# A nanobody against a DH domain-containing protein from Alteromonadales

The starting design was a 126-residue nanobody set against a largely helical face of its target, a DH domain-containing protein from Alteromonadales. All structures and binding effects described here were predicted by computation, and none was measured in a laboratory.

Target sequence: MSEKIQWQPISMLPLLVQMVEEVHSSTQQQTLNLEKAKGNPFLFSACELIRTERAYQEQLGSLSLFQQQCERWLAEDIQPENEVMVMDTLERLLEMDIMTKTVLTQLKSFVGT

Starting design: QVQLQESGGGLVQPGGSLRLSCAASGFTFSSYAMYWVRQAPEKGLEWVSTISADGGTTYYKDSVKGRFTVSRDNAKNTLYLQMNSLKPEDAAQYYCAKGSGILGGAAKVFFDLPYRGQGTQVTVSS

This is the structural model for those sequences.
């Protein structure tokens, strides 16, 4: 993560919302896929497991940055409609943090081949 | 390395039209959603439009719905924005941006948008 973050204005909120929705959907699908696969712990290669773990660790960082962006917007004088949307998005980001950690825990039950 | 080059901006009078292009290289263009964003003087960066990787789904900022059409030609690695009924409020530097097909990259796309190139200037005046 760069030590210099260029925080975005509230006019970028719709894009952040779209990106959060995309990440949420893919993370939810990943938890379902791993739950279905848990009875077959040798299903995935070591390379696949390592790559996936790294991707979800990186996702925790992305979620943290999106959370910080949302918190910054709430500290600004923003329109009430945007405030509601930011608060909804922040709640979703907190849920996704839990889901991402669930994926990381699920991955530990597999043995790479 | 990812390279995006915007073009097609210009000077038009209100009600006029422009078609912006974004030439893409250095990645598998057809695998990624693409975005248009814009920045006017004294204003922050603003999202305008999104198109899915296959082109089947599009999204627009409310104030441009019905006036702007985003499209892509995956065979030519090119993203387009057709802008009709242009208003002075549409005047800005327009940038295209590559979405993330790799999980975990969304923040990099979101926070790095201003560094994707020079953009293309759209000026609307009478």
């Amino acid at each position: 993560m760069s030590e210099k973050i260029q925080w975005q204005p509230i006019s970028m909120l719709p894009l952040l919302v779209q990106m959060v929705e995309e990440v949420h959907s893919s993370t939810q699908q990943q938890t379902l896929n791993l739950e279905k696969a848990k009875g077959n712990p040798f299903l995935f290669s070591a390379c696949e497991l390592i790559r996936t773990e790294r991707a979800y660790q990186e996702q925790l960082g992305s979620l943290s940055l999106f959370q910080q962006q949302c918190e910054r917007w709430l500290a600004e004088d923003i329109q009430p409609e945007n405030e509601v949307m930011v608060m909804d998005t922040l709640e979703r980001l907190l849920e996704m943090d839990i889901m991402t950690k669930t994926v990381l825990t699920q991955l530990k039950s597999f043995v790479g081949t | 390395q990812v390279q995006l080059q915007e073009s097609g901006g210009g000077l038009v009078q209100p009600g006029g039209s422009l078609r912006l292009s974004c030439a893409a290289s250095g990645f598998t263009f057809s695998s990624y959603a693409m975005y248009w964003v814009r920045q006017a003087p004294e204003k922050g960066l603003e999202w305008v439009s999104t198109i899915s990787a296959d082109g089947g789904t599009t999204y627009y900022k409310d104030s441009v719905k019905g006036r702007f059409t985003v499209s892509r030609d995956n065979a030519k690695n090119t993203l387009y924005l057709q802008m009709n009924s242009l208003k002075p409020e549409d005047a800005a530097q327009y940038y295209c941006a590559k979405g993330s097909g790799i999980l975990g990259g969304a923040a990099k796309v979101f926070f790095d948008l201003p560094y994707r190139g020079q953009g293309t200037q759209v000026t609307v005046s009478s």

Residues are numbered sequentially along each chain, without an antibody scheme. The binder's framework residues Val37, Leu45, Glu46 and Trp47 lay along the target helix from Ser11 to Gln18. Tyr35 of CDR1 rested on target Leu15 and Met19, while Thr50 and Tyr59 of CDR2 met target Gln18. CDR3 ran past target Ser62 and placed its Phe110 and Phe111 against a mostly nonpolar surface around target Phe66.

1. Leucine 103 to glycine was paired with alanine 106 to aspartate, both in CDR3, and computed affinity declined relative to the starting design. The leucine had rested on target Tyr56 and Gln59, the alanine on Met19 and Phe66. The variant could not be placed reliably. A charge beside the latter two nonpolar residues was a plausible cost, although the changes were not separated.

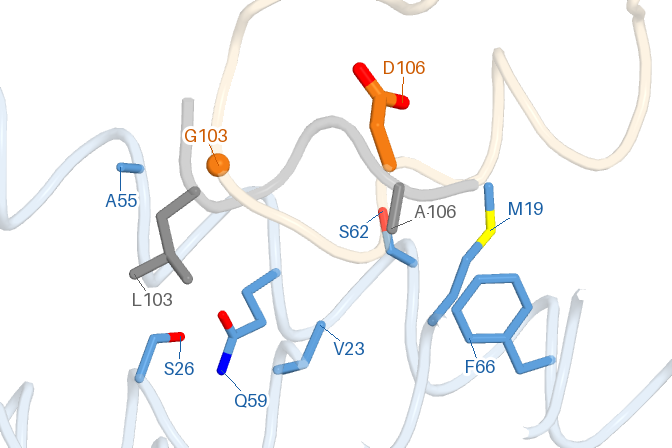
Leucine 103 to glycine and alanine 106 to aspartate, with old side chains gray, new ones orange, and target residues including Met19, Gln59 and Phe66 blue. The close-ups each come from a single predicted structure, whose polar contacts are dashed; the discussion ignores those that don't recur across predictions.

2. For leucine 103 to glycine with glycine 105 to serine, the prediction was an increase in binding. Gly103 only grazed target Ser26, Ala55, Tyr56 and Gln59, and Ser105 brushed target Glu58 and Ser62, where glycine had made no lasting contact. Such light contacts did not explain the gain, but the result cast further suspicion on the earlier aspartate. Both changes were carried forward.

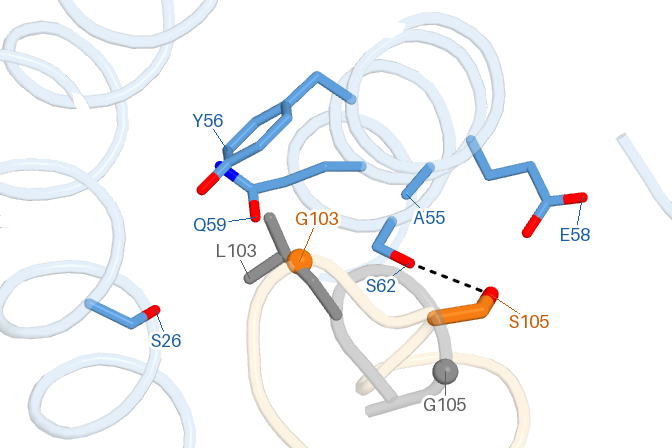
Leucine 103 to glycine and glycine 105 to serine, near target Tyr56, Glu58, Gln59 and Ser62.

3. With alanine 106 to threonine and proline 114 to glutamine, modelled affinity appeared lower than that of the best design so far. Threonine extended alanine's contact with target Phe66 to Met19 and Val23, but binder Trp47 lost its packing against target Gln18. Neither residue at 114 engaged the target. The branched threonine may have nudged the binder out of position.

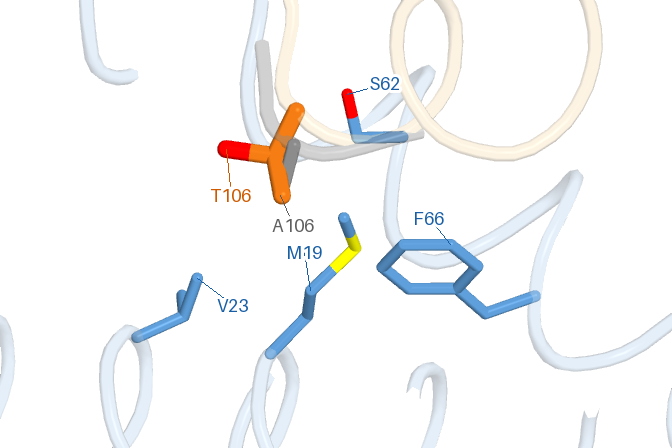
Alanine 106 to threonine, beside target Met19, Val23 and Phe66.

4. Threonine 50 to valine with glycine 103 to proline was, in predicted binding, a large step backward. Valine lacks the hydroxyl that suited Thr50 to hydrogen bonding with target Gln18, and proline restricts a backbone that glycine leaves free. Either might have mattered, but no dependable structure emerged.

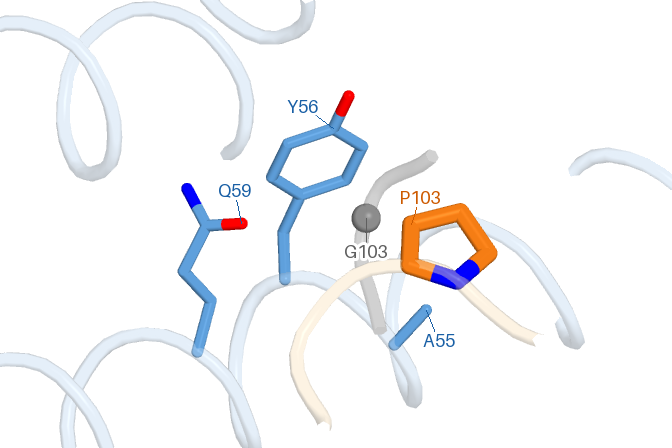
Glycine 103 to proline, near target Ala55, Tyr56 and Gln59.

5. Alanine 106 to aspartate with phenylalanine 110 to isoleucine seemed to hurt modelled binding severely, leaving the binder's position uncertain. The phenylalanine had spanned target Gln8, Met12, Leu15, Leu16, Met19 and Phe66. The pair probably both underfilled this hydrophobic patch and brought a charge to its edge.

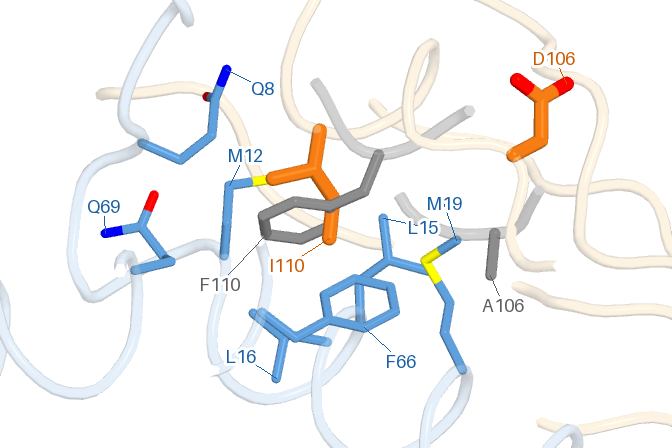
Phenylalanine 110 to isoleucine and alanine 106 to aspartate, among target Met12, Leu16, Met19 and Phe66.

6. After isoleucine 102 to tyrosine, serine 105 back to glycine and leucine 113 to glycine, predicted binding improved. Position 102 exchanged packing against target Ser26 for a hydrogen bond to Glu58. Gly105 still skimmed target Ser62, while position 113 gave up faint contact with target Met12 and Leu15. Binder Trp47 gained a backbone-to-backbone hydrogen bond with target Ser11, and the Gly103 backbone bonded to target Ser62, though that of Phe110 lost its bond to target Gln8. The binder had apparently settled differently, and all three changes were kept.

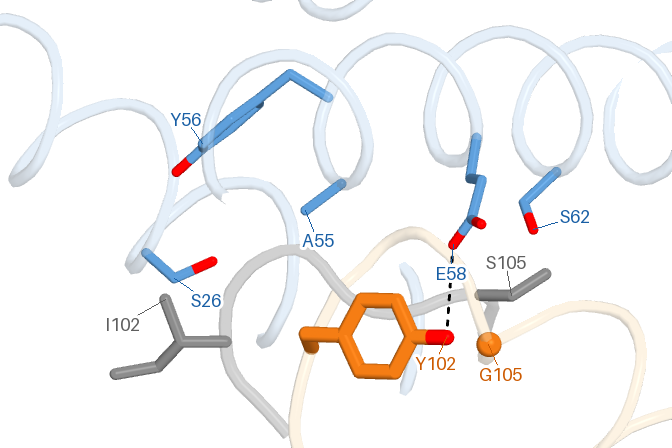
Isoleucine 102 to tyrosine and serine 105 to glycine, near target Ser26, Glu58 and Ser62.

7. Phenylalanine 111 to methionine was tried alone, and affinity in silico declined steeply from the best design so far. The ring had lain against target Ile5, Trp7 and Gln8 in a loop and Phe66 and Gln69 in a helix. The variant had no trustworthy placement; a flexible thioether presumably could not replace that broad, flat bridge.

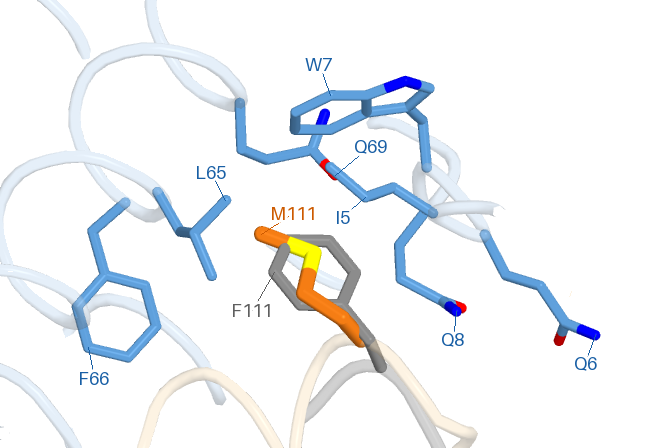
Phenylalanine 111 to methionine, among target Ile5, Trp7, Phe66 and Gln69.

8. For alanine 107 to valine, the computed effect was a large decrease in binding. Alanine had fitted against target Ser62, Leu65 and Phe66, its backbone hydrogen-bonded to Ser62. The new geometry was unresolved, but so close an approach probably left no room for two more methyl groups.

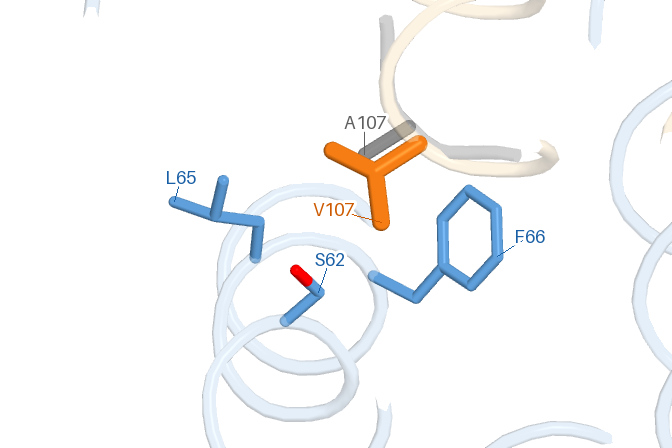
Alanine 107 to valine, against target Ser62, Leu65 and Phe66.

9. With glycine 104 to arginine and tyrosine 115 to aspartate, predicted affinity appeared far lower, and no convincing complex formed in the model. The Gly104 backbone had bonded to target Ser62, whereas Tyr115 had no regular partner on the target. Arginine's bulk was the more obvious suspect, though the aspartate could have disturbed the loop itself.

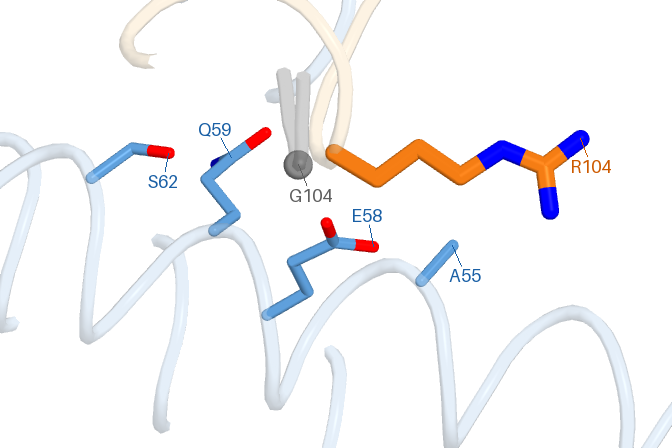
Glycine 104 to arginine, near target Glu58, Gln59 and Ser62.

10. Valine 109 to serine was, in terms of predicted binding, an improvement on the best design so far, and it was retained. Valine had leaned on target Met19, which serine scarcely reached, so the contacts did not account for the gain. A small polar residue may simply have suited this part of CDR3 better.

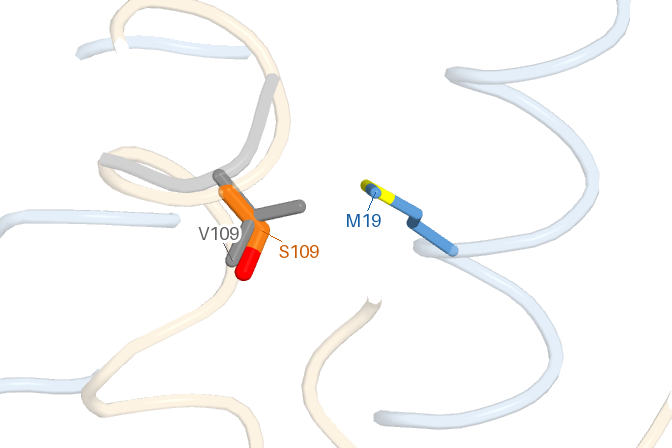
Valine 109 to serine, beside target Met19.

11. Phenylalanine 110 to isoleucine, now on its own, seemed to harm computed binding greatly and gave no reliable structure. This change was therefore damaging even without the aspartate of round 5. Since isoleucine is also hydrophobic, the patch around target Leu15, Met19 and Phe66 probably required the ring's size and shape.

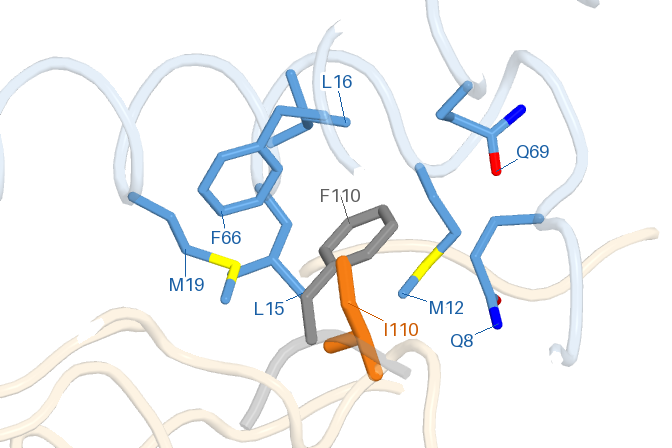
Phenylalanine 110 to isoleucine, among target Met12, Leu15, Met19 and Phe66.

12. After tyrosine 35 to tryptophan and glycine 104 to arginine, modelled binding deteriorated sharply. Tryptophan kept tyrosine's contacts with target Leu15 and Met19. Arginine preserved the backbone bond to target Ser62, added hydrogen bonds to Ser26 and Tyr56, and lay along Ala55, Tyr56 and Gln59. Binder Thr50 and Ala107 also gained packing, yet Trp47 and Gly103 lost their backbone bonds to target Ser11 and Ser62, respectively. The added contacts may have come at the price of a poorer overall fit.

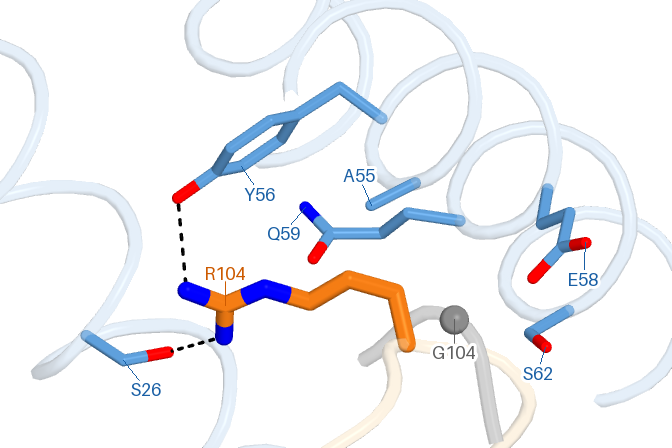
Glycine 104 to arginine, with target Ser26, Tyr56, Gln59 and Ser62.

13. Tyrosine 102 to asparagine, phenylalanine 110 to valine and phenylalanine 111 to tyrosine came together, and computed affinity fell far below that of the best design so far. Tyr102 had by then no persistent target contact. With the variant's placement in doubt, the likelier causes were the shrunken side chain at 110 or the added hydroxyl at 111, both near target Phe66.

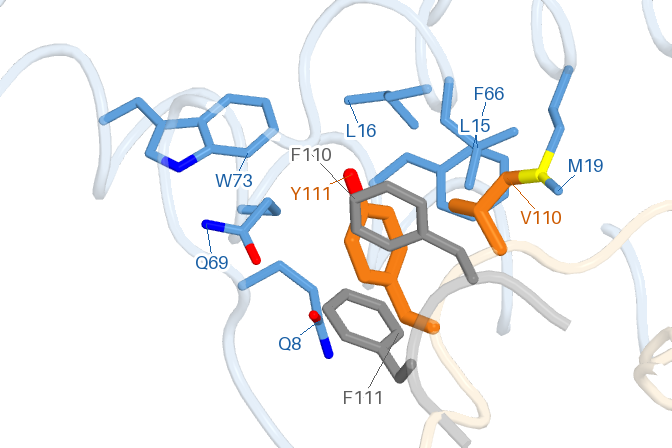
Phenylalanine 111 to tyrosine and phenylalanine 110 to valine, near target Gln8, Met19, Phe66 and Trp73.

14. For threonine 50 to tyrosine, glycine 101 to asparagine and phenylalanine 110 to threonine, the prediction was a large decrease in binding, with no clear bound arrangement. Gly101 had not engaged the target. Tyrosine may have crowded target Gln18, Thr50's hydrogen-bond partner, and a small polar residue at 110 probably matched its greasy surroundings poorly.

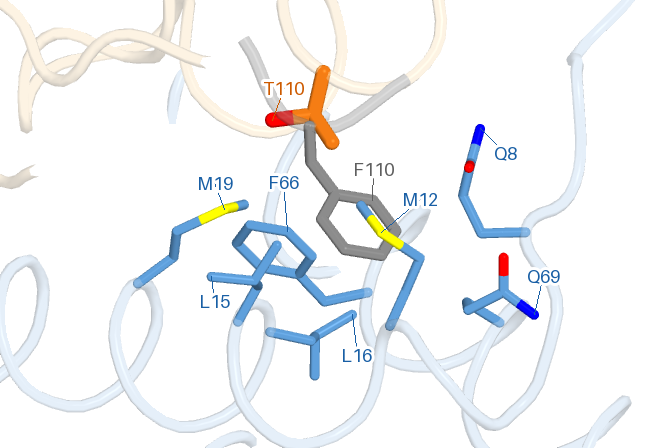
Phenylalanine 110 to threonine, among target Met12, Leu16, Met19 and Phe66.

15. With glycine 113 back to leucine, expected affinity appeared lower. Glycine had held no stable contact, whereas the backbones of Leu113 and Phe110 now both bonded to target Gln8. Binder Trp47, however, lost its backbone bond with target Ser11. This reversal suggested that Gly113 had contributed in round 6, perhaps by letting the framework sit closer.

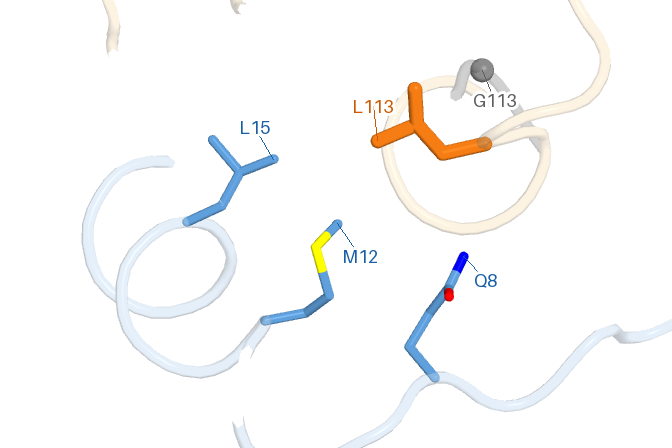
Glycine 113 to leucine, with the old binder laid onto the new pose, near target Gln8, Met12 and Leu15.

16. Glycine 105 to serine, alanine 107 to proline and phenylalanine 110 to leucine together seemed to weaken predicted binding greatly, and the complex was ill defined. Serine had been accommodated at 105 in round 2. Proline, which lacks an amide hydrogen, could have disrupted Ala107's backbone bond to target Ser62, and leucine again removed the ring at 110.

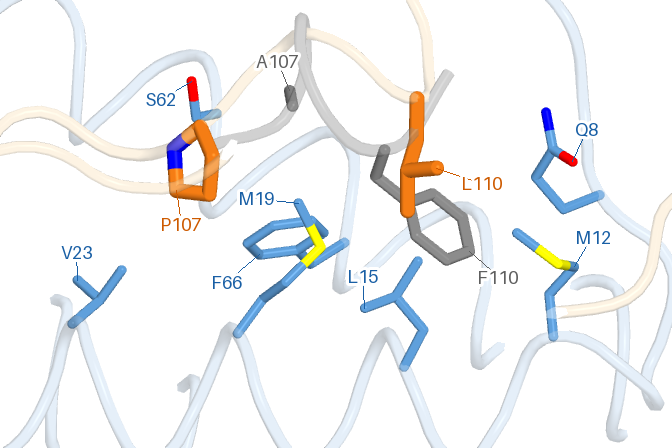
Phenylalanine 110 to leucine and alanine 107 to proline, near target Met12, Met19, Ser62 and Phe66.

The best design overall was that of round 10, predicted to bind far better than the start and with a confidently modelled interface. It differed from the start by isoleucine 102 to tyrosine, leucine 103 to glycine, valine 109 to serine and leucine 113 to glycine.

Final design: QVQLQESGGGLVQPGGSLRLSCAASGFTFSSYAMYWVRQAPEKGLEWVSTISADGGTTYYKDSVKGRFTVSRDNAKNTLYLQMNSLKPEDAAQYYCAKGSGYGGGAAKSFFDGPYRGQGTQVTVSS

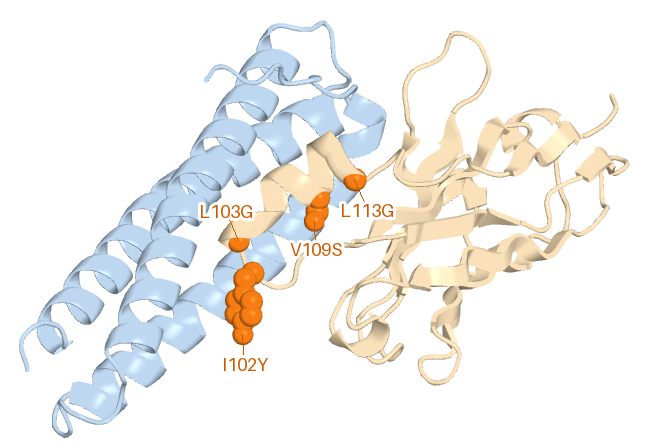
The whole final complex, target pale blue and binder pale orange, with side chains that differ from the start as orange spheres.

The predictions favored a binder anchored by two phenylalanines: Phe110 on target Met12, Leu15, Leu16, Met19 and Phe66, and Phe111 between the target's Trp7 loop and Gln69. They also favored a compact CDR3, with Gly103, Gly104 and Ala107 offering backbone hydrogen bonds to target Ser62, Ala106 against target Phe66, and small residues at 109 and 113. Beyond that loop, the preferred design kept Leu45 and Trp47 bonded to target Ser11, Thr50 bonded to target Gln18, and Tyr35 on target Leu15 and Met19. The changes to avoid, by these predictions, were replacing either phenylalanine, enlarging Ala107 and, less certainly because they were never tried alone, adding bulk or charge at 104 or 106.